Engineer: The target is a DUF4160 domain-containing protein from Coriobacteriia, possibly just one domain of it: MPQVFAFGRYLLYFLTGEDAEPIHIHVTVKRPEKNATKFWLLSDGGCRLAHNASDIPPKDLDKLAKAITLNHQRICNAWSETFGPENLHFID

The starting design is a 117-residue nanobody: DVQLVESGGGVVQPGGSLRLSCVASGYTGSFGSMGWYRQAPGKEREKVAHILINGRAYYADSAKGRFTISRDESKNTVYLQMNSLRPEDTAAYYCRAGALMGADEYWGQGTLVTVSS

Folding the sequences together gives this model.
């Protein structure tokens, strides 16, 4: 499971086998798992929370959203490296 | 229910300035993005600018250098400072907000801007 970066105590990562999905990133406080908090990356440079399965506190969700938005291009580059540039598309 | 209310539109001479405001009410949570769109009579609605949750702003080519978008997170408010106004800026200006959670987006009713000598 490719780790993209850490933000405080949070690990942000991709899951192998999700190459056909729109670009997104998972967030957990522990080791990577399939059912963790998920953010879609958006074509406008932002992000959108898909679900909060890791029960991350609302204040931290806002901070994570800001961090993902700041790193939007870096995450897109990492997705292309991991899954191929032909598999980079946005949910919107 | 969520409401976006625009204000600050009006009639101004070319070269003038206006500041639009949009206040969102009735929303729990954060907006991932807020922005301004405009529609002139007989034309399609077009994006003018948007601002993301981290404060990064993006502008249409027609707005760059003349318009500045800004956001007050504490008041769920977005602003558009419009300087060096031209007749082609005449349009209805609409506020948009995109929810951080889910796919919801919200639109205001619009405020009229008329630039005329």
């Amino acid at each position: 499971m490719p780790q993209v970066f850490a933000f405080g105590r949070y690990l942000l990562y991709f899951l192998t086998g999700e190459d056909a999905e729109p670009i997104h990133i998972h967030v957990t406080v522990k080791r990577p798992e399939k059912n963790a908090t998920k953010f879609w990356l958006l074509s406008d440079g932002g992000c959108r929370l898909a679900h909060n399965a890791s029960d991350i506190p609302p204040k931290d969700l806002d901070k994570l959203a800001k961090a993902i938005t700041l790193n939007h291009q870096r995450i897109c580059n990492a997705w292309s490296e991991t899954f191929g540039p032909e598999n980079l598309h946005f949910i919107d | 229910d969520v409401q976006l209310v625009e204000s600050g539109g009006g009639v101004v001479q070319p070269g003038g300035s206006l500041r639009l405001s949009c206040v969102a009410s009735g929303y729990t949570g954060s907006f991932g993005s807020m922005g301004w769109y405009r529609q002139a009579p007989g034309k399609e609605r077009e994006k003018v600018a948007h601002i993301l949750i981290n404060g990064r702003a993006y502008y249409a080519d027609s707005a760059k250098g003349r318009f500045t978008i800004s956001r007050d997170e504490s008041k769920n408010t977005v602003y558009l400072q419009m300087n060096s106004l031209r007749p082609e800026d005449t349009a209805a200006y609409y506020c948009r907000a995109g929810a951080l959670m889910g796919a919801d987006e919200y639109w205001g009713q619009g405020t009229l801007v008329t630039v005329s000598s």

How does it sit?

Analyst: All structures and outcomes here come from computation, so they reflect no measured affinity. Numbering runs sequentially along each chain, without an antibody scheme.

The nanobody covers the target's strands and loop between L42 and L49, plus a helical face from L61 to L70. In CDR1, S30 hydrogen-bonds to target D62. In CDR2, H50 meets target D44, while L52, I53 and N54 lie across target G45, G46 and the helix. CDR3 runs along target C47 to L49, and framework E73 forms a salt bridge with target K66.

Engineer: Take G102T in CDR3, where the glycine makes a backbone hydrogen bond with target L49. What happens?

Analyst: Computed binding goes down sharply, and the variant has no reliable placement. A branched side chain may be hard to fit while the backbone is paired this closely. The starting design stays as the reference, our best so far.

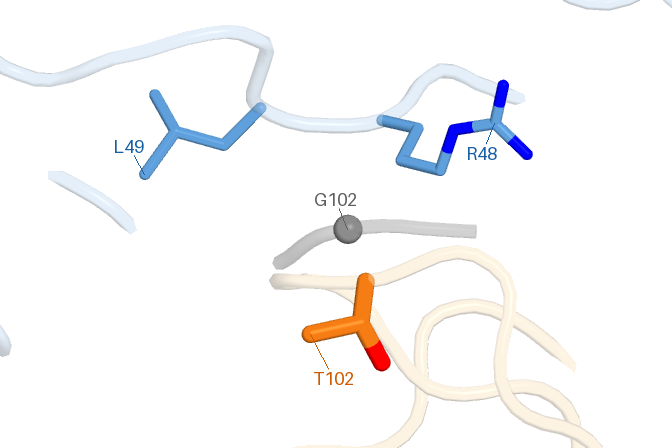
G102T near target R48 and L49, with the old side chain gray, the new one orange and target residues blue. Only one of the repeated predictions is pictured each time, with dashes for its possible hydrogen bonds; the text follows the consensus of the predictions, so the two can differ.

Engineer: What about H50R? The histidine rests against target D44 and hydrogen-bonds to its backbone.

Analyst: Predicted affinity decreases greatly, with no trustworthy pose. Arginine could pair with an aspartate in principle, but it probably cannot reproduce the compact ring's fit and backbone bond.

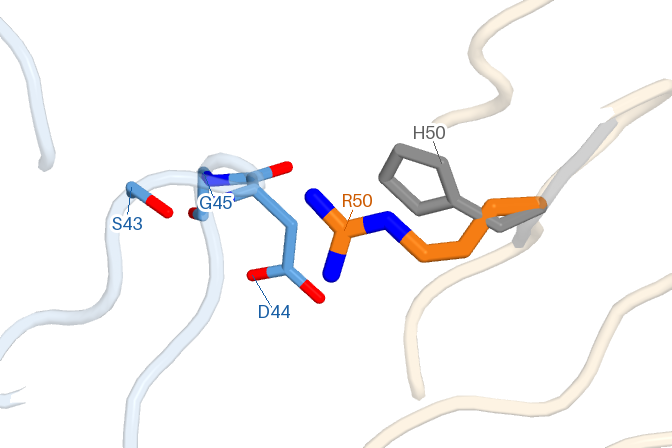
H50R overlaid on the earlier design's pose, with target S43, D44 and G45.

Engineer: N54 lies against target K66 and T69. How does N54A fare?

Analyst: It is expected to be a much weaker binder, and its position on the target is uncertain. This design may depend on the amide's contact with the helix.

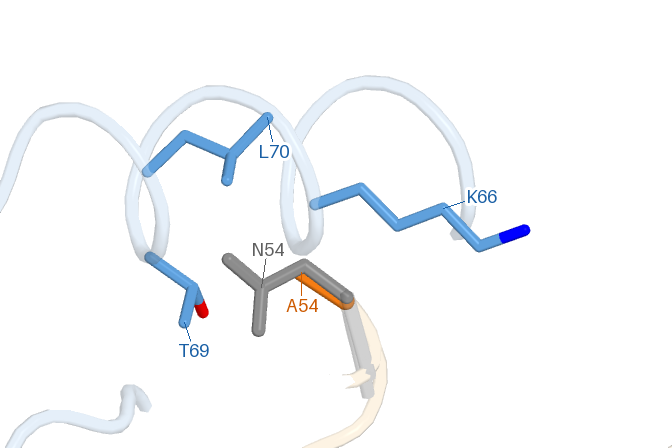
N54A with target K66, T69 and L70.

Engineer: And R56Q in CDR2, where the arginine only grazes target L70?

Analyst: Computed binding goes up, and this becomes the reference. The glutamine just brushes target T69, so contacts hardly explain the gain. Shedding a positive charge near target K66 might help.

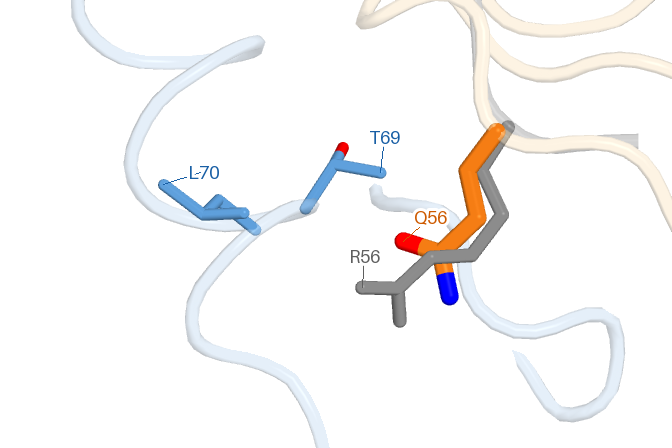
R56Q with target T69 and L70.

Engineer: E105 in CDR3 has no lasting contact with the target. What does E105D do?

Analyst: Predicted affinity is essentially unchanged, so E105 stays. The aspartate keeps the charge and likewise makes no stable contact.

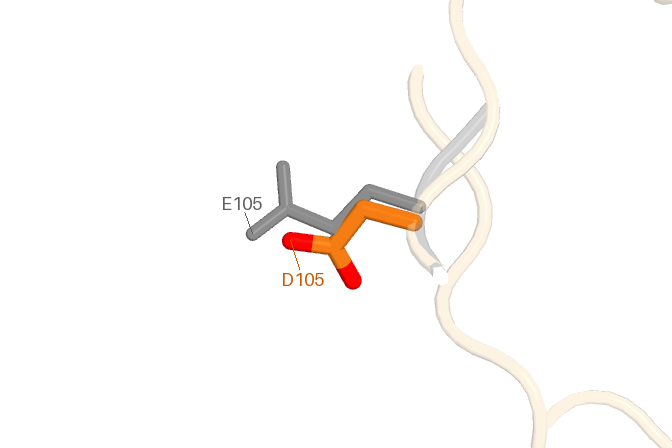
E105D, with no target residue close enough to draw.

Engineer: How about A103P, at a CDR3 alanine that skims target R48?

Analyst: Computed binding holds level. Proline skims R48 too, and binder M101 gains contact with target L61. The loop seems to tolerate the rigid ring without benefiting, and the reference keeps alanine.

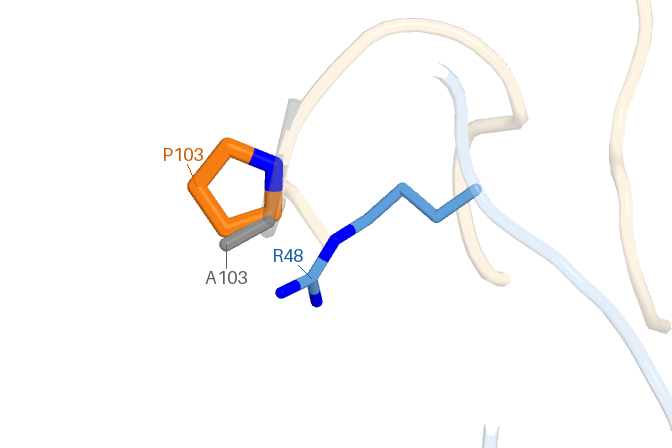
A103P beside target R48.

Engineer: S30 hydrogen-bonds to target D62. What comes of S30Y?

Analyst: The variant is expected to be a far weaker binder. Tyrosine leans against D62, but the hydrogen bond is gone. Its hydroxyl probably sits too far out, leaving a ring beside a carboxylate that needs a polar partner.

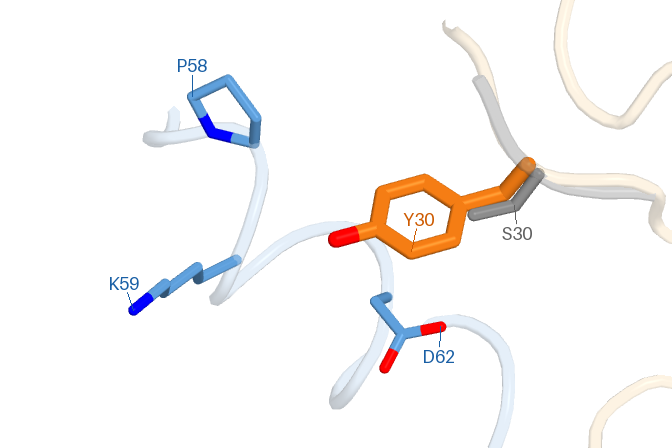
S30Y with target P58, K59 and D62.

Engineer: L100 nestles against target C47 and A65 and bonds backbone to backbone with target L49. What about L100W?

Analyst: Predicted affinity decreases steeply, and no dependable pose emerges. Tryptophan is likely too large for the space between strand and helix, and could push the backbone out of its pairing.

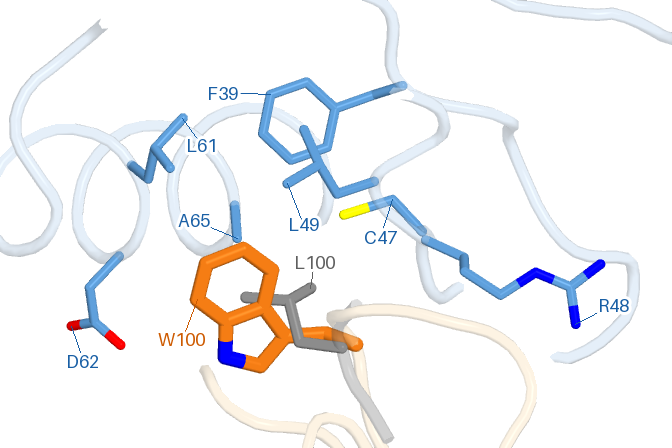
L100W among target F39, C47, R48, L49, L61, D62 and A65.

Engineer: Now G102T on the reference carrying R56Q, where the glycine only lightly touches target R48 and L49?

Analyst: This time computed binding goes up, making it the new reference. Threonine grazes R48, and binder M101 gains contact with target L61. The glycine's backbone bond was already absent here, so threonine may have less to disrupt. The M101 contact is an incomplete explanation, since A103P produces it without a gain.

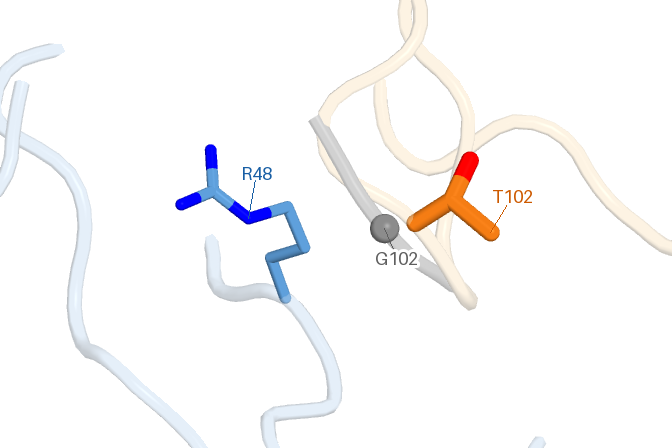
G102T beside target R48.

Engineer: G32 in CDR1 makes no steady contact. How does G32S do?

Analyst: Predicted affinity increases, and the substitution joins the reference. Serine hydrogen-bonds to the backbone of target C47, and neighboring binder S33 gains a hydrogen bond to target D44. A small polar side chain apparently reaches the strand's edge without crowding and may steady the loop.

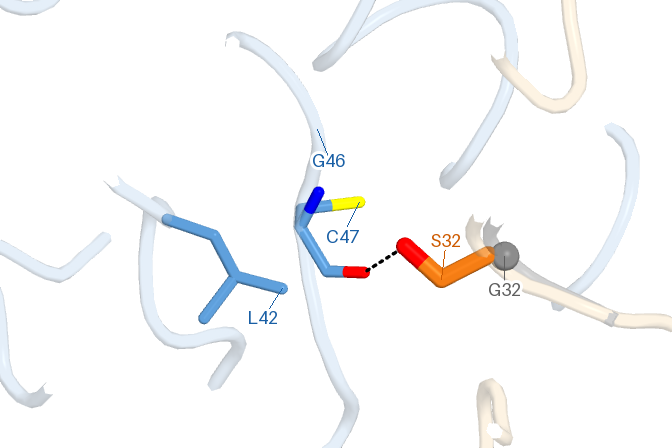
G32S with target L42, G46 and C47.

Engineer: A103 now rests properly against target R48. What does A103P do in this setting?

Analyst: Computed binding is about the same. Proline touches R48 more lightly than alanine does, which suggests that this contact matters little. Alanine stays.

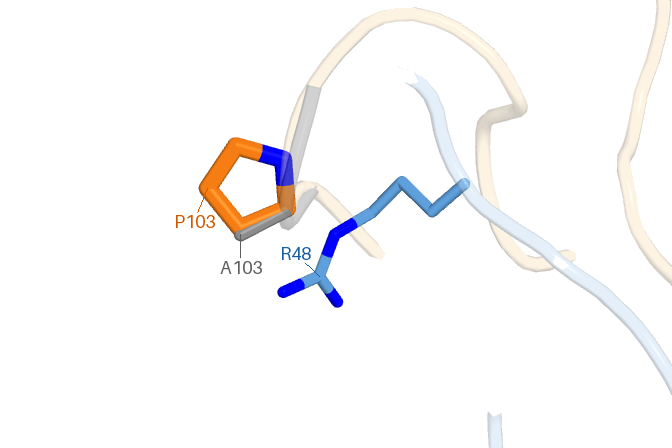
A103P next to target R48.

Engineer: L52 covers target G45, G46 and T69. What happens with L52F?

Analyst: A much weaker binder is expected, with no convincing placement. The two glycines let leucine approach the target's backbone closely, and a larger, rigid ring probably cannot settle into that space.

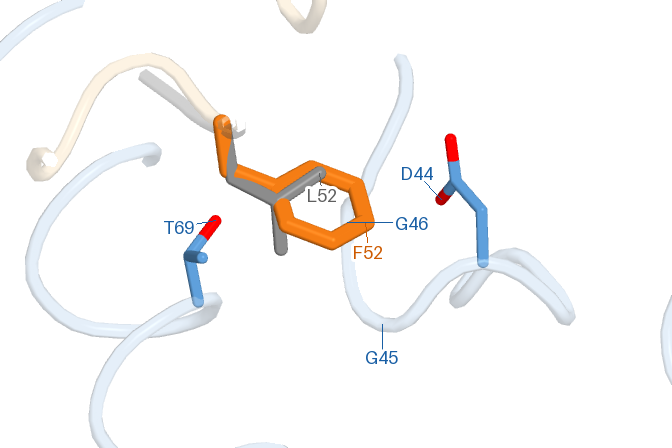
L52F overlaid on the earlier design's pose, with target D44, G45, G46 and T69.

Engineer: And N54A on the present reference, where the asparagine still meets target K66 and T69?

Analyst: Predicted affinity hardly moves, so N54 is retained. Alanine contacts K66, T69 and L70, while binder Q56 gains a hydrogen bond to the backbone of target T69. That bond, or the support added elsewhere, may make up for the amide in a way the starting design could not.

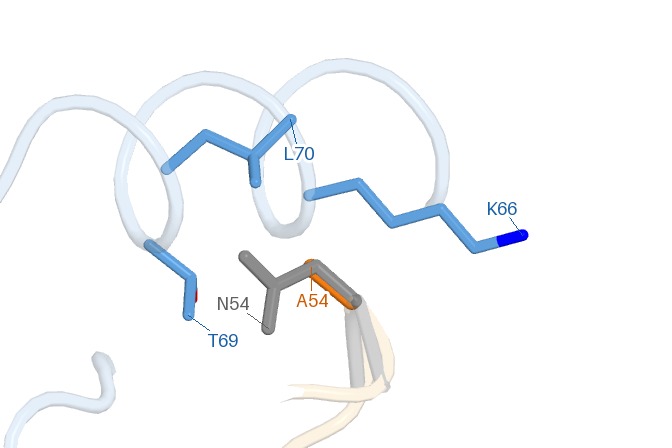
N54A against target K66, T69 and L70.

Engineer: What about S30N, at the serine that hydrogen-bonds to target D62?

Analyst: Computed binding stays much as it is, and serine remains. Asparagine preserves the bond to D62. Together with the tyrosine result, that suggests the position needs a compact hydrogen-bond donor.

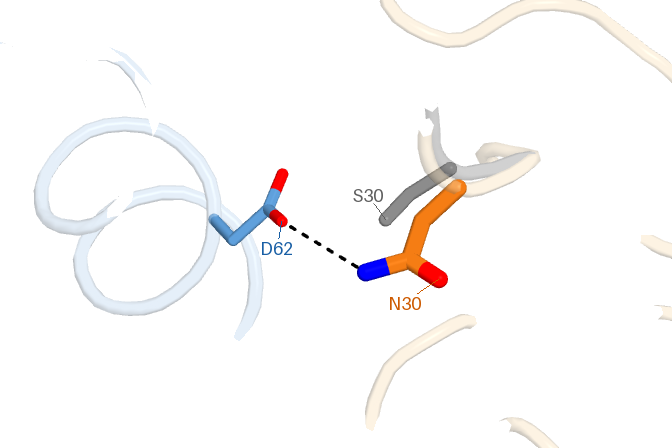
S30N with target D62.

Engineer: Y58 in CDR2 makes only glancing contact with target D44. How does Y58L fare?

Analyst: There is no real change in predicted affinity, and the reference keeps Y58. Leucine's contact with D44 is just as faint, so the ring seems to contribute little.

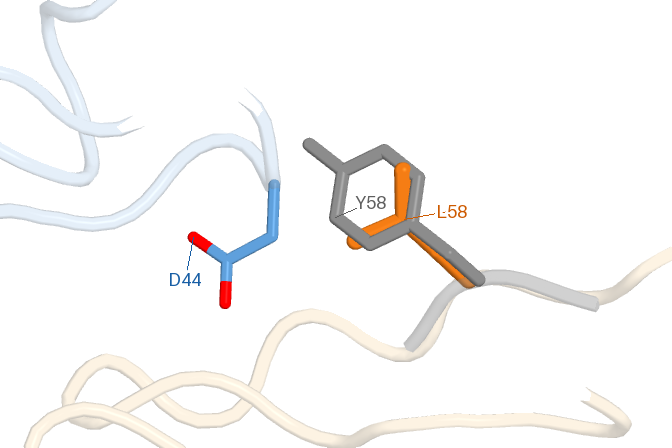
Y58L near target D44.

Engineer: I53 sits against target A65 and K66. What follows from I53S?

Analyst: Computed binding goes down a long way, and the pose becomes unreliable. Isoleucine likely covers the alanine and the hydrocarbon stretch of the lysine, which a small polar serine cannot do.

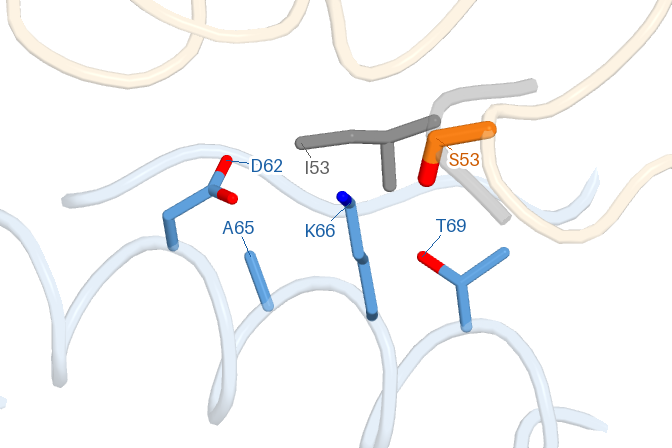
I53S with target D62, A65, K66 and T69.

Engineer: And N54D, replacing the amide that lies against target K66 and T69?

Analyst: Predicted affinity decreases markedly. Aspartate touches the same two residues but forms no salt bridge with K66, and binder A103 loses its contact with target R48. Since alanine is tolerated in this same reference, the charge is the likely problem, perhaps because it is partly buried without a partner.

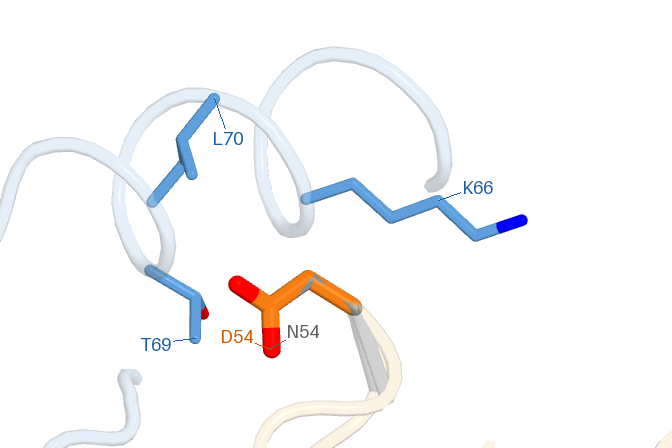
N54D with target K66, T69 and L70.

Engineer: Which design comes out best overall?

Analyst: The one carrying G32S/R56Q/G102T. It has a confidently modelled interface and is expected to be a far stronger binder than the start. Its sequence is: DVQLVESGGGVVQPGGSLRLSCVASGYTGSFSSMGWYRQAPGKEREKVAHILINGQAYYADSAKGRFTISRDESKNTVYLQMNSLRPEDTAAYYCRAGALMTADEYWGQGTLVTVSS

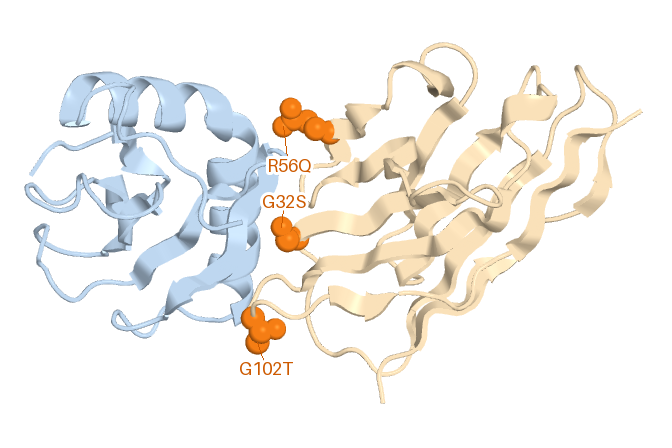
The whole final complex, with the target pale blue, the binder pale orange and side chains that differ from the start as orange spheres.

Engineer: So what does this target want from a binder?

Analyst: The predictions favor medium-sized aliphatic side chains at the core: binder L52 over target G45, G46 and T69, I53 against A65 and K66, and L100 against C47 and A65, with its backbone bonded to L49. They disfavor aromatic enlargement at 52 or 100 and shrinking 53 to serine.

Around that core, they favor compact hydrogen-bonding groups: serine or asparagine at binder 30 for target D62, S32 for the C47 backbone, and H50 for D44, which S33 also reaches. Binder M101 against target L49 and L61, and the E73 salt bridge to target K66, complete the modelled interface, though neither residue is varied.

At the edge, the predictions prefer glutamine to arginine at binder 56, while 58, 103 and 105 accept the substitutions tried. They argue against tyrosine at 30, arginine at 50 and aspartate at 54. Some preferences depend on the rest of the binder: threonine at 102 is favored only with Q56 present, and alanine at 54 is tolerated only in the improved design.